User: What chemical problem does this site on the bacterial peptide methionine sulfoxide reductase MsrA pose for a 63-residue minibinder?

Target: MIKKSILAGGCFWGMEDLIRKVDGVLNTTVGYCGGQMDNPTYLEVKTGTTNHAEAIEIEYDDSTLSYADLLRFFFKIHDPTTIDRQGNDRGTQYRSAIFIINDEERKVAQEIIAEVDNSGKWGAPIVTKIEELKKFYPAEEYHQDYLEKNPGGYTCHWIRK

Starting binder: SEEIEKEIEELEEEMKVLEMMMIEAEYNRSDDEERQEILEKAARIILRIYELKQRKKQELKRQ

This is the structural model for those sequences.
Amino acid sequence: MIKKSILAGGCFWGMEDLIRKVDGVLNTTVGYCGGQMDNPTYLEVKTGTTNHAEAIEIEYDDSTLSYADLLRFFFKIHDPTTIDRQGNDRGTQYRSAIFIINDEERKVAQEIIAEVDNSGKWGAPIVTKIEELKKFYPAEEYHQDYLEKNPGGYTCHWIRK
Amino acid sequence: SEEIEKEIEELEEEMKVLEMMMIEAEYNRSDDEERQEILEKAARIILRIYELKQRKKQELKRQ
């Protein structure tokens, strides 16, 4: 069955570059989610004043890639231990967040957060927020597939072991 | 008023220029005073546009 999930783990260029390559991911759209401003622009979000996260909407086939395994991959590609920050990118727009649509997703997200927390891989508590999805605003077309279009472009994301 | 609308329009055009400048500067995100200057100017423009839109709303209510 085809599903959608919205995740935030820092700059959406790097997040999209890695997530798009996962078997079972059918489509990705980068954008803004979780803040108070309607129809924000990239520069508005980048000021850090909107409470929007840079986020990625992921369309996936759950017969190939489960929601739980998508979340496990999510935790392998970003640092989930820093409040409102990813590496050198500081601000609420760079927070670690899982946007859920129902209680089943909340339960799975809580389980995977606990799994990662209990693994001891990060030496600090997991601070990822579970947020209720309200509205996702797609980012400008320039940002979509950015690292495919611009292979030398900025990223602070990699797959950890 | 027409003055308010004209100022908003000019500020929105300036935001478009700043956004393009930021996109170019974001390519490698090395050390970048230019990026900080763009953000500071954008934040001031965003606030100014908000103030102008509030004044426009107040003018419409009086009519």

Reply: The site mixes oily and charged groups. The target's L43, W13 and Y42 offer nonpolar surface, but E44, K46 and E140 lie among them, so the binder's two helices must cover the former while accommodating the charges. All structures and binding effects here are computed, and none is measured.

User: In the binder's second helix, I46 rests against the target's E44. Is I46M predicted to improve on the starting sequence?

Reply: Yes, it is a predicted improvement. Methionine keeps the contact with E44 and also reaches the target's T47, probably because its unbranched chain extends farther. The change is carried forward into the parent sequence, the best design so far.

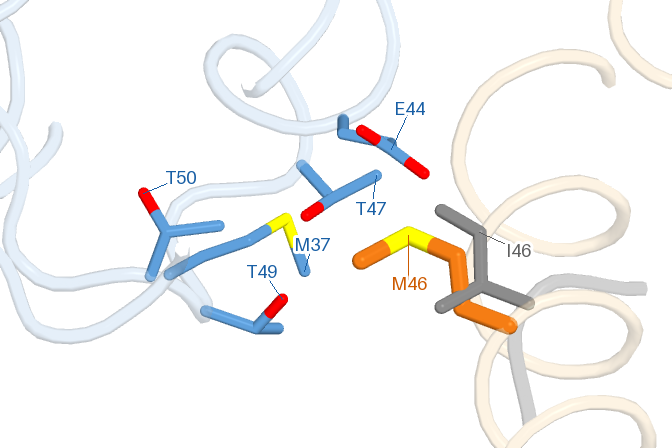
I46M near the target's E44 and T47, with the old side chain gray, the new one orange and target residues blue. Each close-up shows one of several predicted models, with close polar atoms joined by dashes; the discussion ignores those that don't recur across predictions.

User: M22, in the binder's first helix, touches the target's L43 and K46. Is M22Y an upgrade or a downgrade?

Reply: A predicted upgrade. Tyrosine keeps those contacts and adds the target's Y42, so the ring plausibly covers this patch more fully. Nearby, the binder's R29 gains a hydrogen bond to the backbone of the target's G152, while the binder's Y27 leaves G152 and G153. The parent sequence now carries I46M and M22Y.

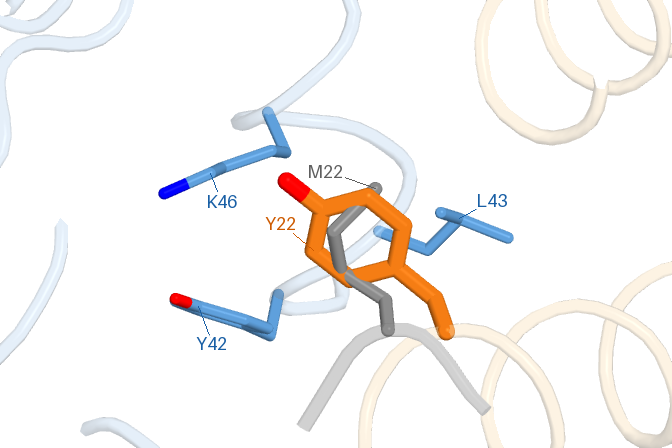
M22Y with the target's Y42, L43 and K46.

User: The binder's E19, also in the first helix, touches the target's L43, hydrogen-bonds to its backbone and to T41, and sits near the like-charged E140. Would E19Y compromise the hold?

Reply: Unlikely; the predicted hold stays about the same. Tyrosine lies against the target's Y42, L43 and E140 and hydrogen-bonds to H143. These contacts and the relief of charge repulsion may just offset the lost bonds. The parent sequence keeps E19.

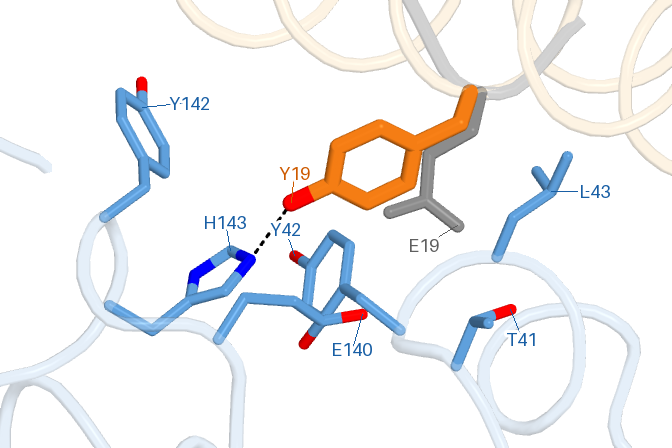
E19Y with the target's T41, Y42, L43, E140 and H143.

User: The binder's Y22 lies across the target's Y42, L43 and K46. How does Y22W affect the bound state?

Reply: The modelled bound state is strongly destabilised. Tryptophan touches the same residues, but the binder's E19 loses its bond to the target's L43 backbone. Perhaps the larger ring disturbs the neighbouring fit, although the contacts hardly explain so large a drop.

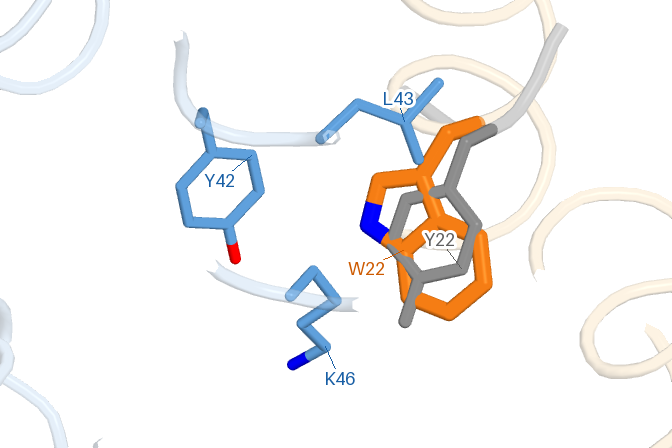
Y22W with the target's Y42, L43 and K46.

User: R29, in the binder's loop, hydrogen-bonds to the backbone of the target's G152. How would an R29S variant fare?

Reply: It is predicted to be on par with the parent sequence. Serine makes no lasting contact with the target, which suggests that the arginine's bond contributes little, as is common where water competes for a flexible side chain. R29 stays.

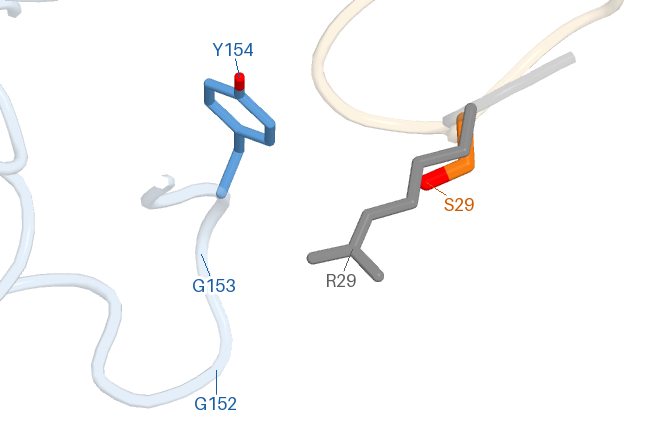
R29S with the target's G152, G153 and Y154.

User: I38, in the binder's second helix, only grazes the target's L43. What would you expect I38W to do to binding strength?

Reply: It is expected to weaken binding greatly. Tryptophan finds no stable contact with the target, so the interface offers little explanation. The bulky ring might disturb the way the binder's helices fit together.

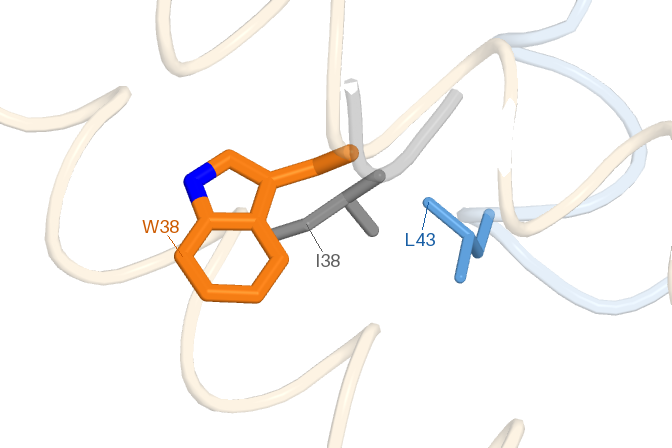
I38W with the target's L43.

User: In the binder's first helix, E26 touches the target's W13 and Y42, hydrogen-bonds to Y42 and forms a salt bridge with K46. Is E26R predicted to improve on the parent sequence?

Reply: No, it is a large predicted step backward. Arginine touches the target's W13 and Y154 and pairs with D89, but it gives up the bond to Y42 and puts a positive charge beside K46. The new salt bridge apparently cannot replace what the carboxylate provides.

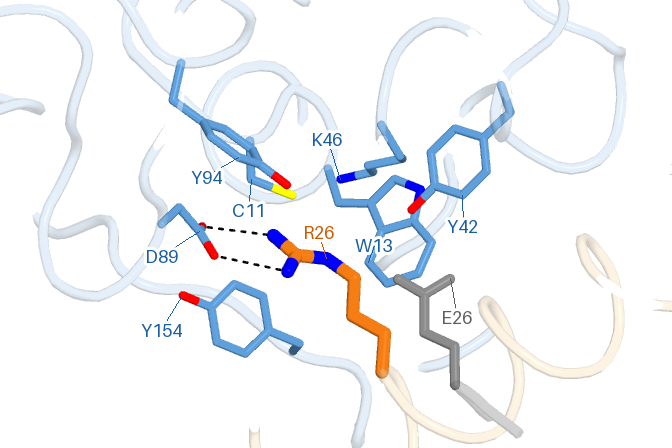
E26R with the target's W13, Y42, K46, D89 and Y154.

User: The binder's I23, in the same helix, sits against the target's Y42 and Y142. Is I23P an upgrade or a downgrade?

Reply: A large predicted downgrade. Proline retains only the contact with Y142, and the binder's E19 and R29 lose their bonds to the target's backbone. Proline lacks the amide hydrogen that a helix needs, so distortion may matter as much as the lost contact.

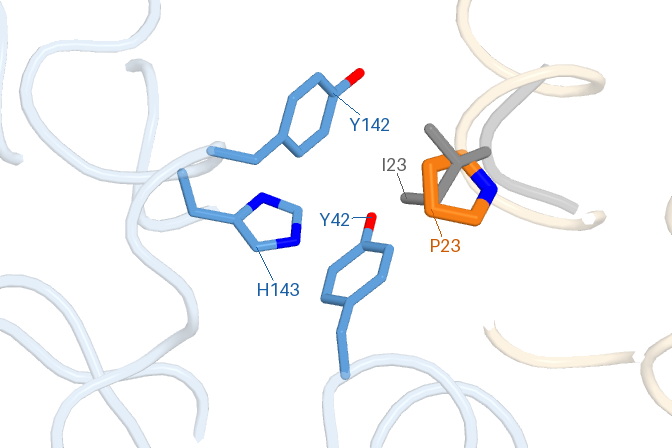
I23P with the target's Y42, Y142 and H143.

User: Returning to the binder's E26, which engages the target's W13, Y42 and K46, would E26M compromise the hold?

Reply: Yes, the predicted hold is severely compromised. Methionine touches only W13, with no hydrogen bond or salt bridge. Since neutral and positive replacements both fare badly, the likely common cause is the loss of the carboxylate that links Y42 and K46.

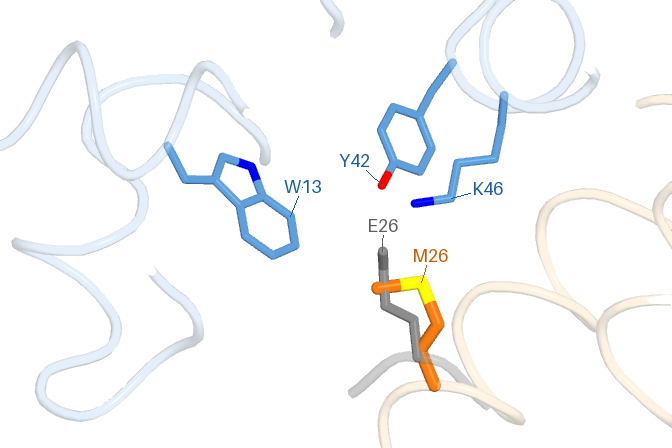
E26M with the target's W13, Y42 and K46.

User: M15, in the binder's first helix, leans on the target's L43. How does M15Y affect the bound state?

Reply: It is computed to be much less stable. Tyrosine still touches L43 and also meets the target's T41, forming a hydrogen bond with it. However, the binder's E19 loses its bonds to T41 and the L43 backbone. The ring may displace that glutamate, and added contacts from the binder's M20 and I23 do not appear to compensate.

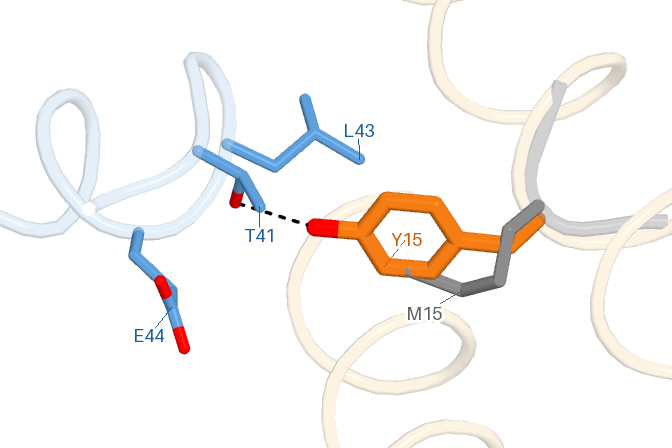
M15Y with the target's T41, L43 and E44, the old binder laid onto the new pose.

User: L47, in the binder's second helix, has no persistent contact with the target. How would an L47A variant fare?

Reply: About level with the parent sequence, by prediction. Alanine makes no lasting contact either and suits a helix, which probably explains the tolerance. The change is not carried forward.

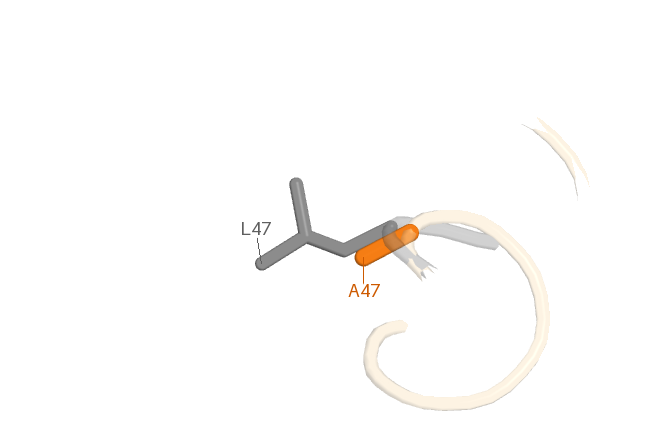
L47A, with no target residue close enough to be drawn.

User: The binder's M46 lies along the target's E44 and T47. What would M46F do to binding strength?

Reply: It is expected to weaken binding sharply. No reliable bound arrangement emerges, so there are no new contacts to interpret. A rigid ring may be unable to fit where methionine can bend.

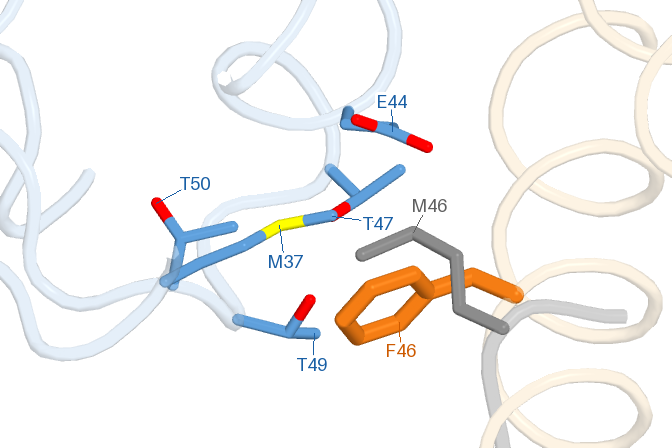
M46F with the target's M37, E44, T47, T49 and T50.

User: At that same binder position, beside the target's E44 and T47, is M46Q predicted to be an improvement?

Reply: No, the prediction is a major step backward. Glutamine touches E44 and hydrogen-bonds to T47, while the binder's L39 loses contact with T47. Glutamine is close to methionine in size, so the position seems to need nonpolar character too. One hydrogen bond may not repay the cost of removing water from an amide.

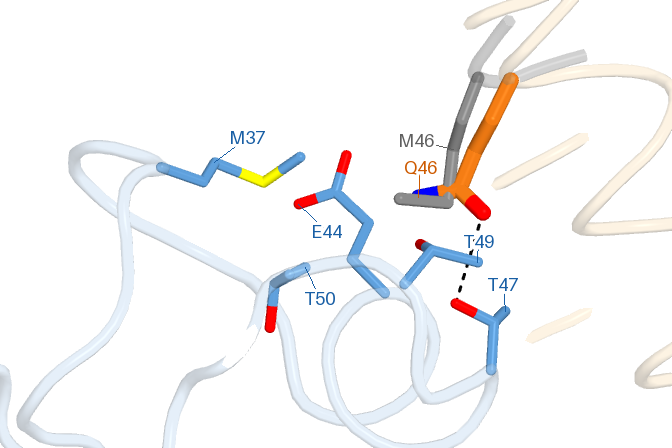
M46Q with the target's M37, E44, T47, T49 and T50.

User: The binder's A43, in the second helix, touches the target's T47. Is A43N an upgrade or a downgrade?

Reply: Neither; it is a predicted sideways move. Asparagine only brushes the target's T47 and T49, suggesting that it finds room but no useful partner. The parent sequence keeps alanine.

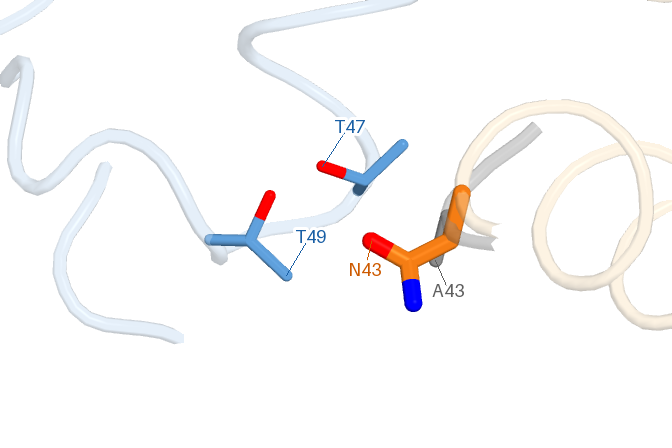
A43N with the target's T47 and T49.

User: Would A43L, replacing that same binder alanine next to the target's T47, compromise the hold?

Reply: Unlikely; the modelled hold is much the same. Leucine rests on the target's T49 instead, and the binder's E19 gains a bond to the target's Y42 backbone. With small, polar and oily residues faring alike, this position probably lies at a permissive edge of the interface. Alanine again stays.

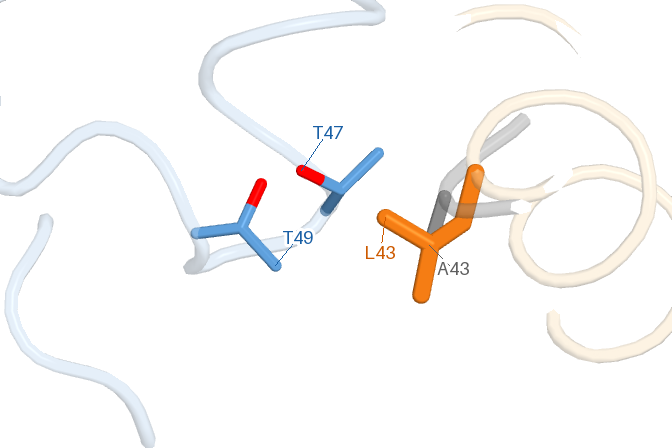
A43L with the target's T47 and T49.

User: L18, in the binder's first helix, makes only glancing contact with the target's L43. How does L18V affect the bound state?

Reply: The predicted bound state is greatly destabilised. Valine actually makes firmer contact with L43, but the binder's E19 loses its bonds to the target's T41 and L43 backbone. Valine branches close to the backbone and suits helices less well than leucine, so it may unsettle this stretch.

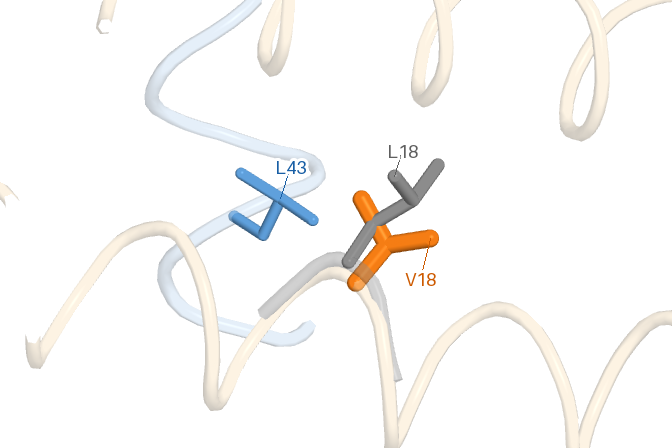
L18V with the target's L43.

User: R62, near the end of the binder's second helix, has no regular partner on the target. How would an R62A variant fare?

Reply: It is predicted to roughly match the parent sequence. Alanine also stays clear of the target, so neither the charge nor the length seems important here. The change is not kept.

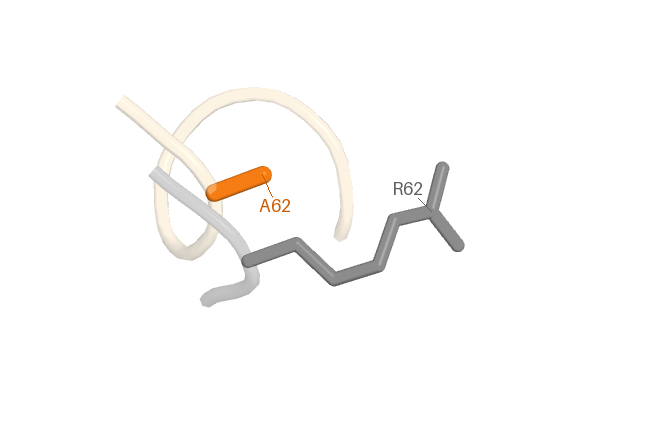
R62A, with no target residue near enough to appear.

User: What would M46Y do to binding strength, given the binder methionine's contacts with the target's E44 and T47?

Reply: It is predicted to weaken binding a great deal. As with phenylalanine, no trustworthy pose is found. Methionine outranks the branched, polar and aromatic alternatives tried here, which points to a preference for a slender, flexible, nonpolar chain.

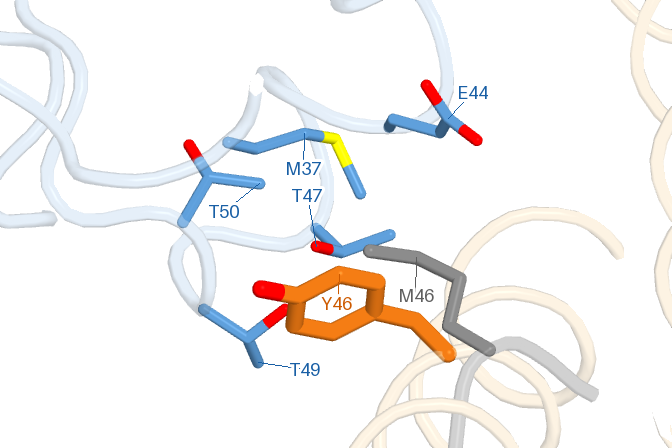
M46Y with the target's M37, E44, T47, T49 and T50.

User: The binder's E19 bonds to the target's T41 and L43 backbone, close to E140. Is E19I predicted to improve on the parent sequence?

Reply: No, it is a large predicted step backward, and the binder has no dependable placement on the target. Isoleucine removes the charge repulsion, but its side chain cannot hydrogen-bond. Glutamate and tyrosine both can, so this position may need a polar tip with enough reach to find a partner.

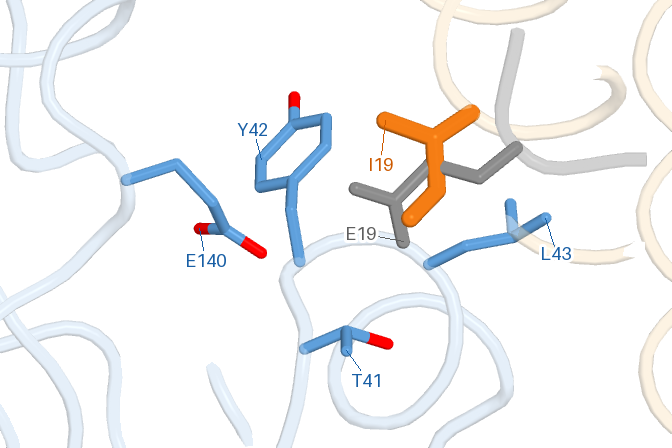
E19I with the target's T41, Y42, L43 and E140.

User: Which design is best overall?

Reply: The one carrying I46M and M22Y. It is predicted to bind far better than the starting binder, and its interface is modelled with confidence.

Final binder: SEEIEKEIEELEEEMKVLEMMYIEAEYNRSDDEERQEILEKAARIMLRIYELKQRKKQELKRQ

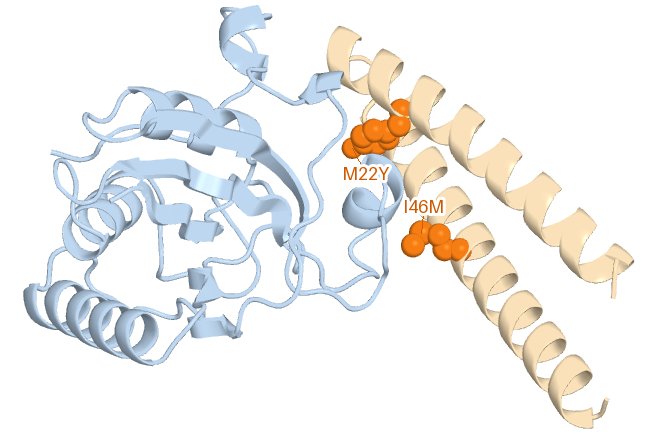
The whole final complex, with the target pale blue, the binder pale orange and the side chains that differ from the start as orange spheres.

User: What does this target want from a binder?

Reply: The predictions favor close-fitting cover of the target's Y42, L43, K46 and T47. On the binder, that means tyrosine at 22, methionine at 15, isoleucine at 23 and a flexible methionine at 46, with L39 and A42 adding nonpolar contacts.

They also favor well-placed polar groups. Binder position 26 does best with glutamate, joining the target's Y42 and K46, while position 19 accepts glutamate or tyrosine, each able to hydrogen-bond. Binder positions 29, 43, 47 and 62 tolerate the changes tried, without predicted gain.

The changes to avoid in the binder are tryptophan at 22 or 38, tyrosine at 15, aromatic rings or glutamine at 46, loss of the acid at 26, and proline at 23, valine at 18 or isoleucine at 19 in the first helix. A new hydrogen bond or salt bridge does not by itself improve predicted binding, particularly when it costs the ones already there.